Mutations of a nanobody against a pyridoxamine 5'-phosphate oxidase N-terminal domain-containing protein

The site on this pyridoxamine 5'-phosphate oxidase N-terminal domain-containing protein posed a problem of mixed chemistry. Tryptophans, valines and methionines lay among charges of both signs, so a binder had to cover greasy surface without stranding polar groups. All structures and binding effects below came from prediction, not from laboratory measurement.

Target sequence: MPVKRASRKVREPKASRPHMPGYGIPKGKEGLLSWSWAEQRLEKSHNYWISTARPDGTPHTMVVWGLWLDGRFYFSTGQKSRKARNLAANPRCVICSDRAEQAVIVEGVAELVNDHAFRKQFGDLYQKKYDWDMKDFAEPIYVVRPRVAFGLFERKFMGSATRWTFE

Starting nanobody: QVQLQESGGGLVQAGGSLRLSCAASGSIGSMDAMGWYRQAPGKLRELVAAIILWDDTNYADSVKGRFTISRDNAKNTVYLQMNSLKAEDTAVYYCNAQYREGEEIYKYWGQGTQVTVSS

Predicted structure:
Amino acid sequence: MPVKRASRKVREPKASRPHMPGYGIPKGKEGLLSWSWAEQRLEKSHNYWISTARPDGTPHTMVVWGLWLDGRFYFSTGQKSRKARNLAANPRCVICSDRAEQAVIVEGVAELVNDHAFRKQFGDLYQKKYDWDMKDFAEPIYVVRPRVAFGLFERKFMGSATRWTFE
Amino acid sequence: QVQLQESGGGLVQAGGSLRLSCAASGSIGSMDAMGWYRQAPGKLRELVAAIILWDDTNYADSVKGRFTISRDNAKNTVYLQMNSLKAEDTAVYYCNAQYREGEEIYKYWGQGTQVTVSS
């Protein structure tokens, strides 16, 4: 009897053109970047920028380490950090990959991860990616759930500009 | 080549404080992560505190609330402020730094500095 392996259900976001009037962006879908193009950049990025807002609306941007897993971004930071305090007041944030010439920009909503089993998985993958010896990983983990993403590929600039919308 | 120089260790009474410093020198860019490990006689080396990039800190449960790690990137230096010291904090403290060049990850260790807490 076949044993069905449990799989993670990830829906591909809908691709369209970003709204950039006056830049000559084509209206058709020819040249749109694939979502797999974006995911490769998100998976392979070493550093990420996270942008958050202070309570008064002032933007704050900081570099973090993190993991792109199953269509979501995960990172860890202490609850006293500026980014953590900002997210407690306003969970909306932006994640950017570290290579601007092949930029992936993810607008999303951050939440604390409450799954204890996931903490071990996160720690193991984090150790593998960053080779940082963290035996007792106790700091909070956040998940950023994407709402909208953008891809900009410098070599194909106007024709490749892509917007992804998540349900 | 990166070299790490620890300072600030010594003998202190229980309840006292020490501040450890670790200065990085050589051909260095920005360190990705820096931290402190300690090893007591007959025990495995353990993480004490680490700072990743600028403000992502992690602490061993045994030192949380008593120790504070901080980083001065202008001086390429990491500090460990140790308050409310206990006899169990006695160990050799090692600075560790991680640097990335291209796709290669390099780790550097200091020579260690002895911290002894007496009652």

Residues were numbered sequentially along each chain, not by an antibody scheme. All mutations were in the binder.

Candidate 1. The mutation p.Asp55Pro removed a CDR2 salt bridge to target Lys83. According to the structural model, it greatly decreased binding relative to the starting design. No reliable pose emerged. Proline could not pair with lysine, and its ring may also have strained the loop.

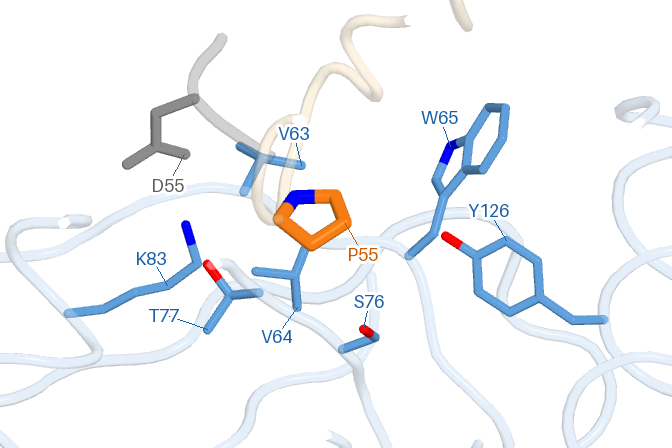
Mutation p.Asp55Pro laid onto the earlier pose near target Lys83, with the old side chain gray, the new one orange and target residues blue. Only one of the repeated predictions is pictured each time, with dashes for its possible hydrogen bonds; the text counts only contacts that most of the models share.

Candidate 2. In p.Asp32Thr/p.Trp54Pro, CDR1's Asp32 had hydrogen-bonded to target His46 and rested on Trp65, while CDR2's Trp54 had covered target Met62 and Val63. Predicted binding deteriorated sharply, and the model could not place the binder with confidence. A lost hydrogen bond or a distorted CDR2 could have been responsible.

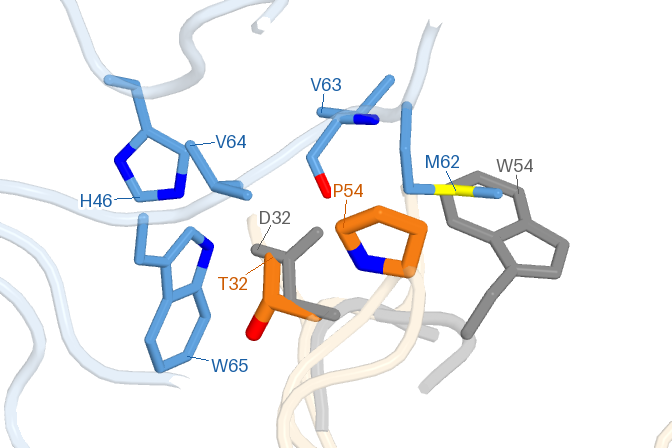
Mutations p.Asp32Thr/p.Trp54Pro laid onto the earlier pose near target His46, Met62, Val63 and Trp65.

Candidate 3. The mutation p.Asp56Asn neutralized a CDR2 residue that had hydrogen-bonded to target Thr77 and formed a salt bridge with Lys83. It presumably left the binder on par with the running best. Asn56 stayed against target Thr77 and bonded to the Ser76 backbone, while binder Asp32 lost its bond to target His46. The charge at position 56 seemed dispensable, and the starting design remained the running best.

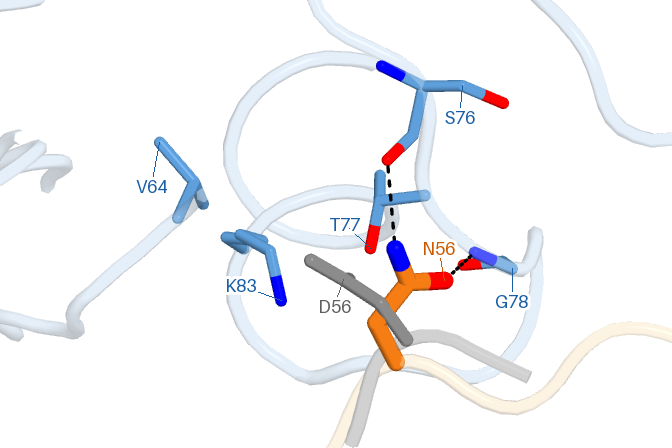
Mutation p.Asp56Asn beside target Ser76, Thr77 and Lys83.

Candidate 4. In p.Asp32Lys/p.Met34Phe, the aspartate facing target His46 and Trp65 reversed its charge, and a methionine that had only grazed target Trp132 became aromatic. The variant's affinity probably sank far below the running best. With no dependable pose, the cause stayed open: lysine may have suited the histidine poorly, or phenylalanine may have crowded the nanobody's core.

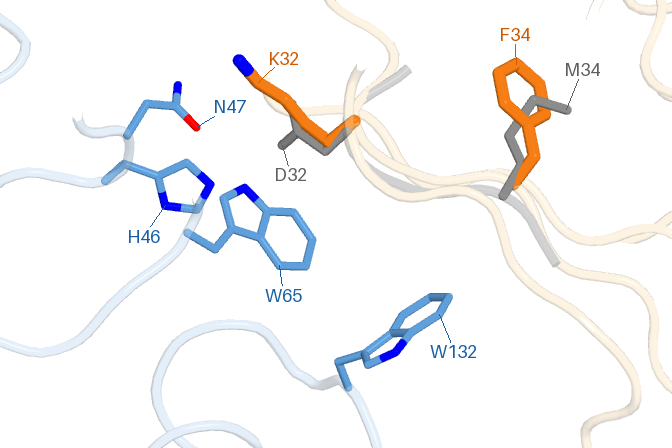
Mutations p.Asp32Lys/p.Met34Phe with target His46, Trp65 and Trp132.

Candidate 5. The pair p.Asp32Glu/p.Asp56Gly lengthened the acid contacting target His46 and Trp65 and removed the side chain that had engaged target Thr77 and Lys83. In the computational screen, it was predicted to weaken binding severely. No trustworthy pose resulted. Unlike asparagine, glycine offered no polar side chain at position 56, although Glu32 may have been equally responsible.

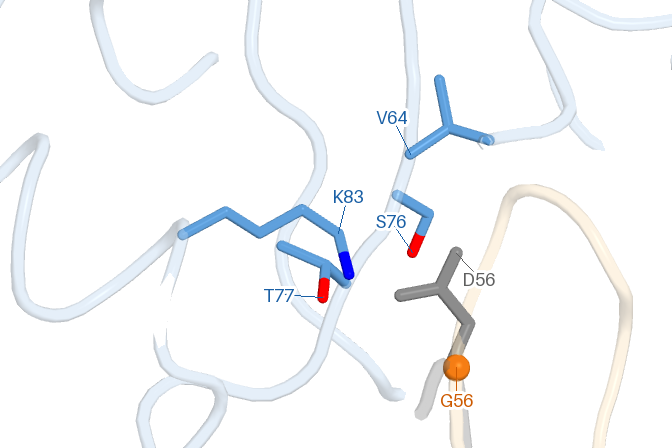
Mutation p.Asp56Gly laid onto the earlier pose near target Ser76, Thr77 and Lys83.

Candidate 6. The pair p.Asp56Asn/p.Asn58Phe changed the partner of target Thr77 and Lys83 together with a CDR2 asparagine that had lain against target Glu139. According to the model, it increased binding, and both mutations entered the running best. Phe58 packed against target Ser76, Met134 and Glu139, while Asn56 hydrogen-bonded to target Thr77, Lys83 and the Val63 backbone. The backbone of binder Tyr59 gained bonds to target Ala138 and Glu139, and binder Asn96 met target Trp132, although binder Lys107 lost its salt bridge to target Asp131. Since p.Asp56Asn alone had been neutral, the ring likely supplied the gain by covering nonpolar surface.

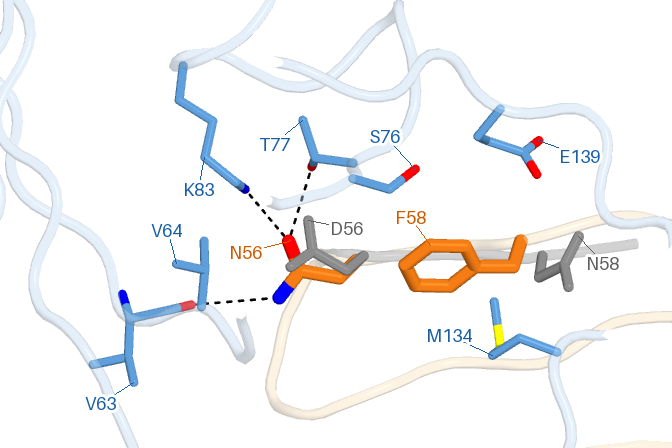
Mutations p.Asp56Asn/p.Asn58Phe among target Val63, Ser76, Thr77, Lys83, Met134 and Glu139.

Candidate 7. The pair p.Ala33Asn/p.Ala97Phe enlarged two alanines: Ala33 in CDR1 had nestled against target Trp65 and Trp132, and Ala97 in CDR3 had scarcely reached Trp132. Relative to the running best, modelled binding deteriorated badly. The binder's placement became uncertain, perhaps because there was too little room for one or both larger side chains.

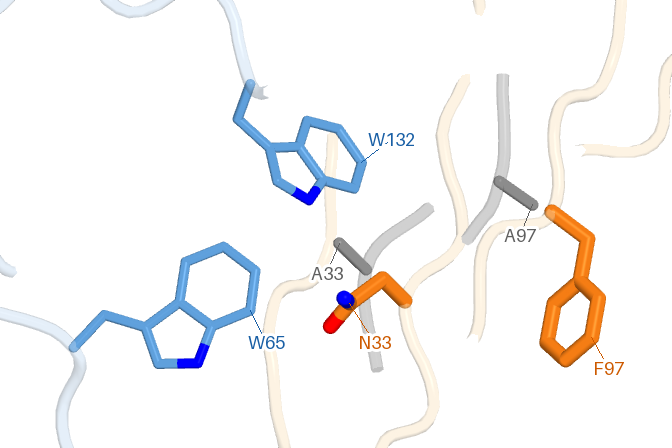
Mutations p.Ala33Asn/p.Ala97Phe near target Trp65 and Trp132.

Candidate 8. In p.Met34Ile/p.Asn56Thr, Met34 had brushed target Trp132, and Asn56 had bonded to target Val63, Thr77 and Lys83. In binding terms, the pair presumably made the binder far inferior to the running best. Ile34 remained marginal, and Thr56 merely leaned on target Thr77. Binder Tyr37 also lost a bond to the backbone of target Asp133. The missing hydrogen bonds offered a plausible explanation, but an effect of Ile34 could not be excluded.

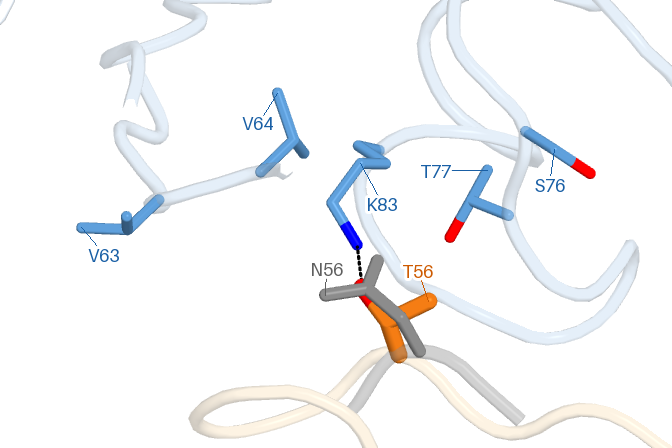
Mutation p.Asn56Thr beside target Val63, Thr77 and Lys83.

Candidate 9. In p.Tyr59Ile/p.Asn96Gly, Tyr59 had bonded through its backbone to target Ala138 and Glu139, and CDR3's Asn96 had packed against target Trp132. The variant's affinity probably fell below the running best. Ile59 kept both backbone bonds, but Gly96 made no lasting contact. Binder Asp32 and Ala33 slipped off target Trp65, and binder Leu47 off target Phe137. Looser aromatic packing may have caused the decline, though neither mutation was tested alone.

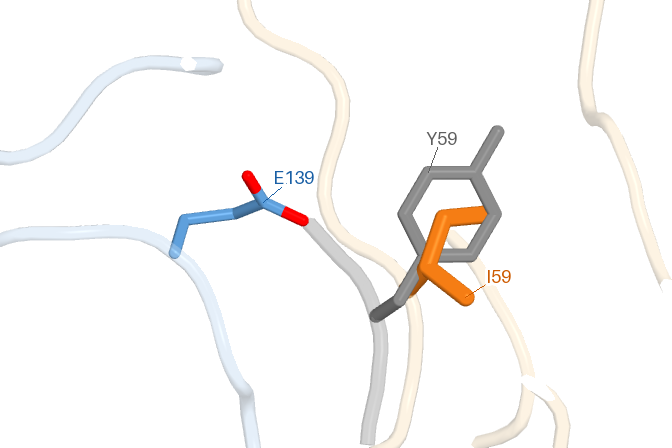
Mutation p.Tyr59Ile near target Glu139.

Candidate 10. In p.Ile52Asp/p.Asn96Leu, CDR2's Ile52 had sat among target Trp65, Tyr126 and Trp132, with Asn96 also against Trp132. The pair was predicted to weaken binding greatly. No credible pose was found. Burying a carboxylate among three aromatic rings would probably have been costly, although Leu96 might have contributed.

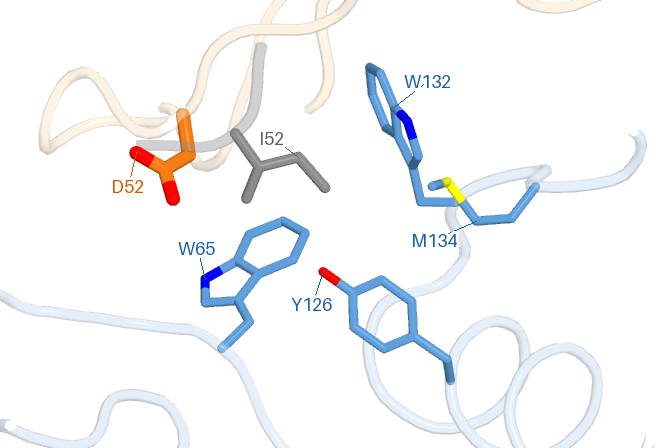
Mutation p.Ile52Asp among target Trp65, Tyr126 and Trp132.

Candidate 11. The mutation p.Phe58Tyr added a hydroxyl to the ring lying on target Ser76, Met134 and Glu139. According to the model, it decreased binding. Tyr58 bonded to the backbone of target Ser76 and additionally touched Thr77 and Phe137. However, binder Tyr37 lost its hold on target Asp133, and binder Tyr59 its bond to target Ala138. Accommodating the hydroxyl may have shifted the binder at a net cost.

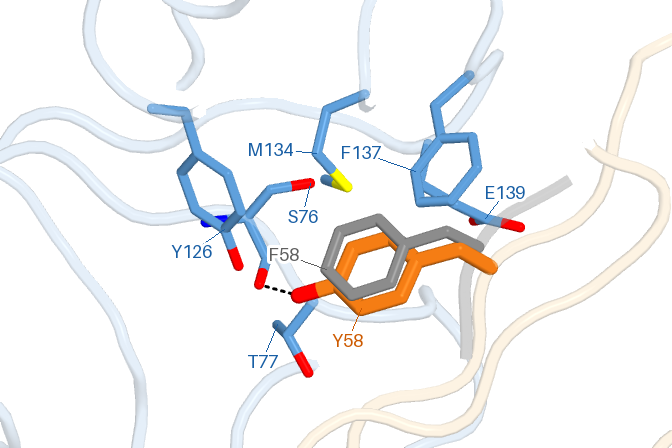
Mutation p.Phe58Tyr among target Ser76, Thr77, Met134, Phe137 and Glu139.

Candidate 12. The mutation p.Thr57Glu placed an acid at a CDR2 position only lightly in touch with target Thr77, Gly78 and Glu139. Predicted binding improved, and Glu57 joined the running best. It merely skimmed target Gly78 and Glu139, so the contacts did not explain the gain.

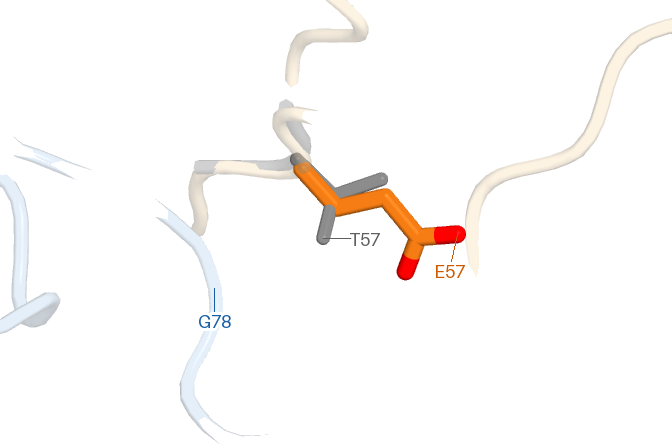
Mutation p.Thr57Glu near target Gly78.

Candidate 13. In p.Trp54Glu/p.Asn96Ile, Trp54 had by then no persistent target contact, while Asn96 still lay on target Trp132. The pair presumably made the binder superior to the running best, and both mutations were carried forward. Glu54 packed against target Met62, Ile96 against target Trp132, and binder Ala50 reached target Phe137. Binder Tyr37 and Tyr59 gave up their bonds to target Asp133 and Ala138, respectively. Isoleucine may have matched the indole better, or glutamate may have suited the edge of the site; their shares could not be separated.

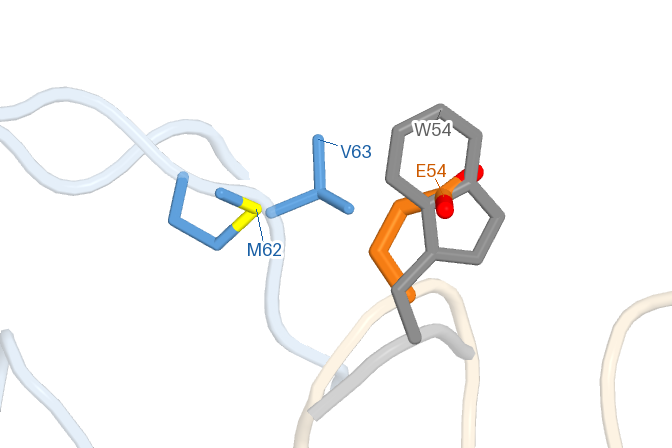
Mutation p.Trp54Glu beside target Met62 and Val63.

Candidate 14. The mutation p.Asn56Val replaced the amide bonded to target Val63, Thr77 and Lys83 with a nonpolar side chain. Affinity probably dropped far below the running best. Val56 hardly met target Ser76, Thr77 or Gly78, and binder Leu47 and Ala50 left target Phe137. This single change suggested that position 56 needed the hydrogen-bonding reach of asparagine or aspartate, consistent with the threonine and glycine variants.

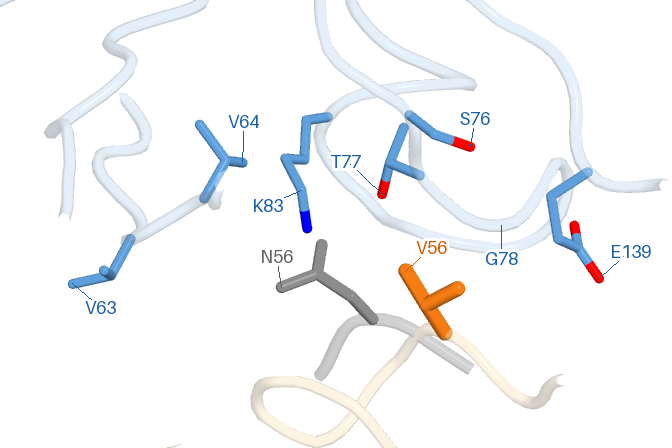
Mutation p.Asn56Val near target Val63, Ser76, Thr77, Gly78 and Lys83.

Candidate 15. The mutation p.Phe58Met replaced a ring that by then spanned target Ser76, Thr77, Met134, Phe137 and Glu139. It was predicted to weaken binding. Met58 kept only the last three contacts, and binder Asn56 traded its bonds to target Val63 and Lys83 for the Ser76 and Gly78 backbones. The flexible chain probably filled the space less well and gave its neighbor less support.

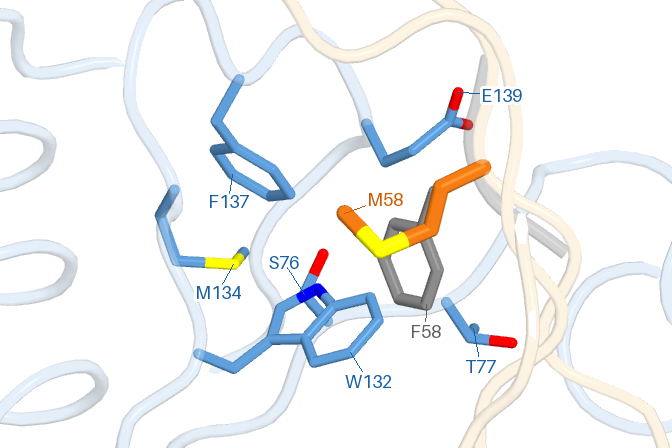
Mutation p.Phe58Met among target Ser76, Thr77, Met134, Phe137 and Glu139.

The best design overall was candidate 13, carrying p.Trp54Glu/p.Asn56's amide in place of the original acid, Glu57, Phe58 and Ile96; in full, p.Trp54Glu/p.Asp56Asn/p.Thr57Glu/p.Asn58Phe/p.Asn96Ile. Its interface was modelled with confidence, and its predicted binding was far better than the starting design's.

Final nanobody: QVQLQESGGGLVQAGGSLRLSCAASGSIGSMDAMGWYRQAPGKLRELVAAIILEDNEFYADSVKGRFTISRDNAKNTVYLQMNSLKAEDTAVYYCIAQYREGEEIYKYWGQGTQVTVSS

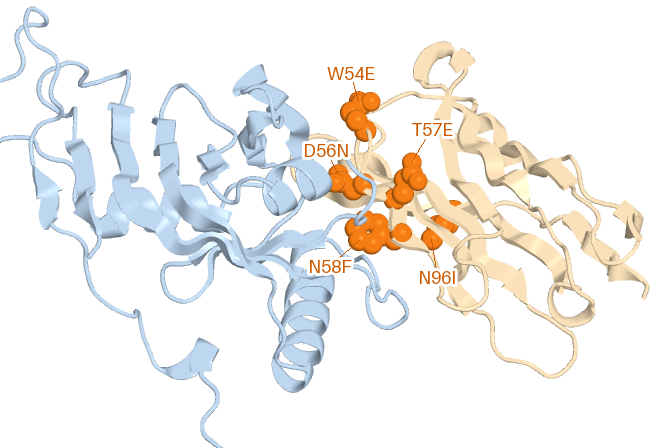
The final complex, with the target pale blue, the binder pale orange and side chains differing from the start as orange spheres.

For this target, the predictions favored an interface carried largely by CDR2. Binder position 58 did best with phenylalanine over target Met134 and Phe137, ahead of tyrosine, methionine or asparagine. Position 56 favored asparagine or aspartate facing target Thr77 and Lys83, with binder Asp55 supplying a salt bridge to that lysine. Binder Ala33, Ile52, Leu53 and Ile96 provided nonpolar cover for target Trp65 and Trp132, while binder Arg100 and Lys107 made polar contacts with target His46 and Asp131. Glutamate was favored at position 57 and accepted at 54.

The predictions argued most directly against proline at 55 and valine at 56. Evidence from paired mutations also discouraged replacing Asp32 or Met34, enlarging Ala33 or Ala97, putting a charge at 52 or proline at 54, and using glycine at 56 or 96 or threonine at 56.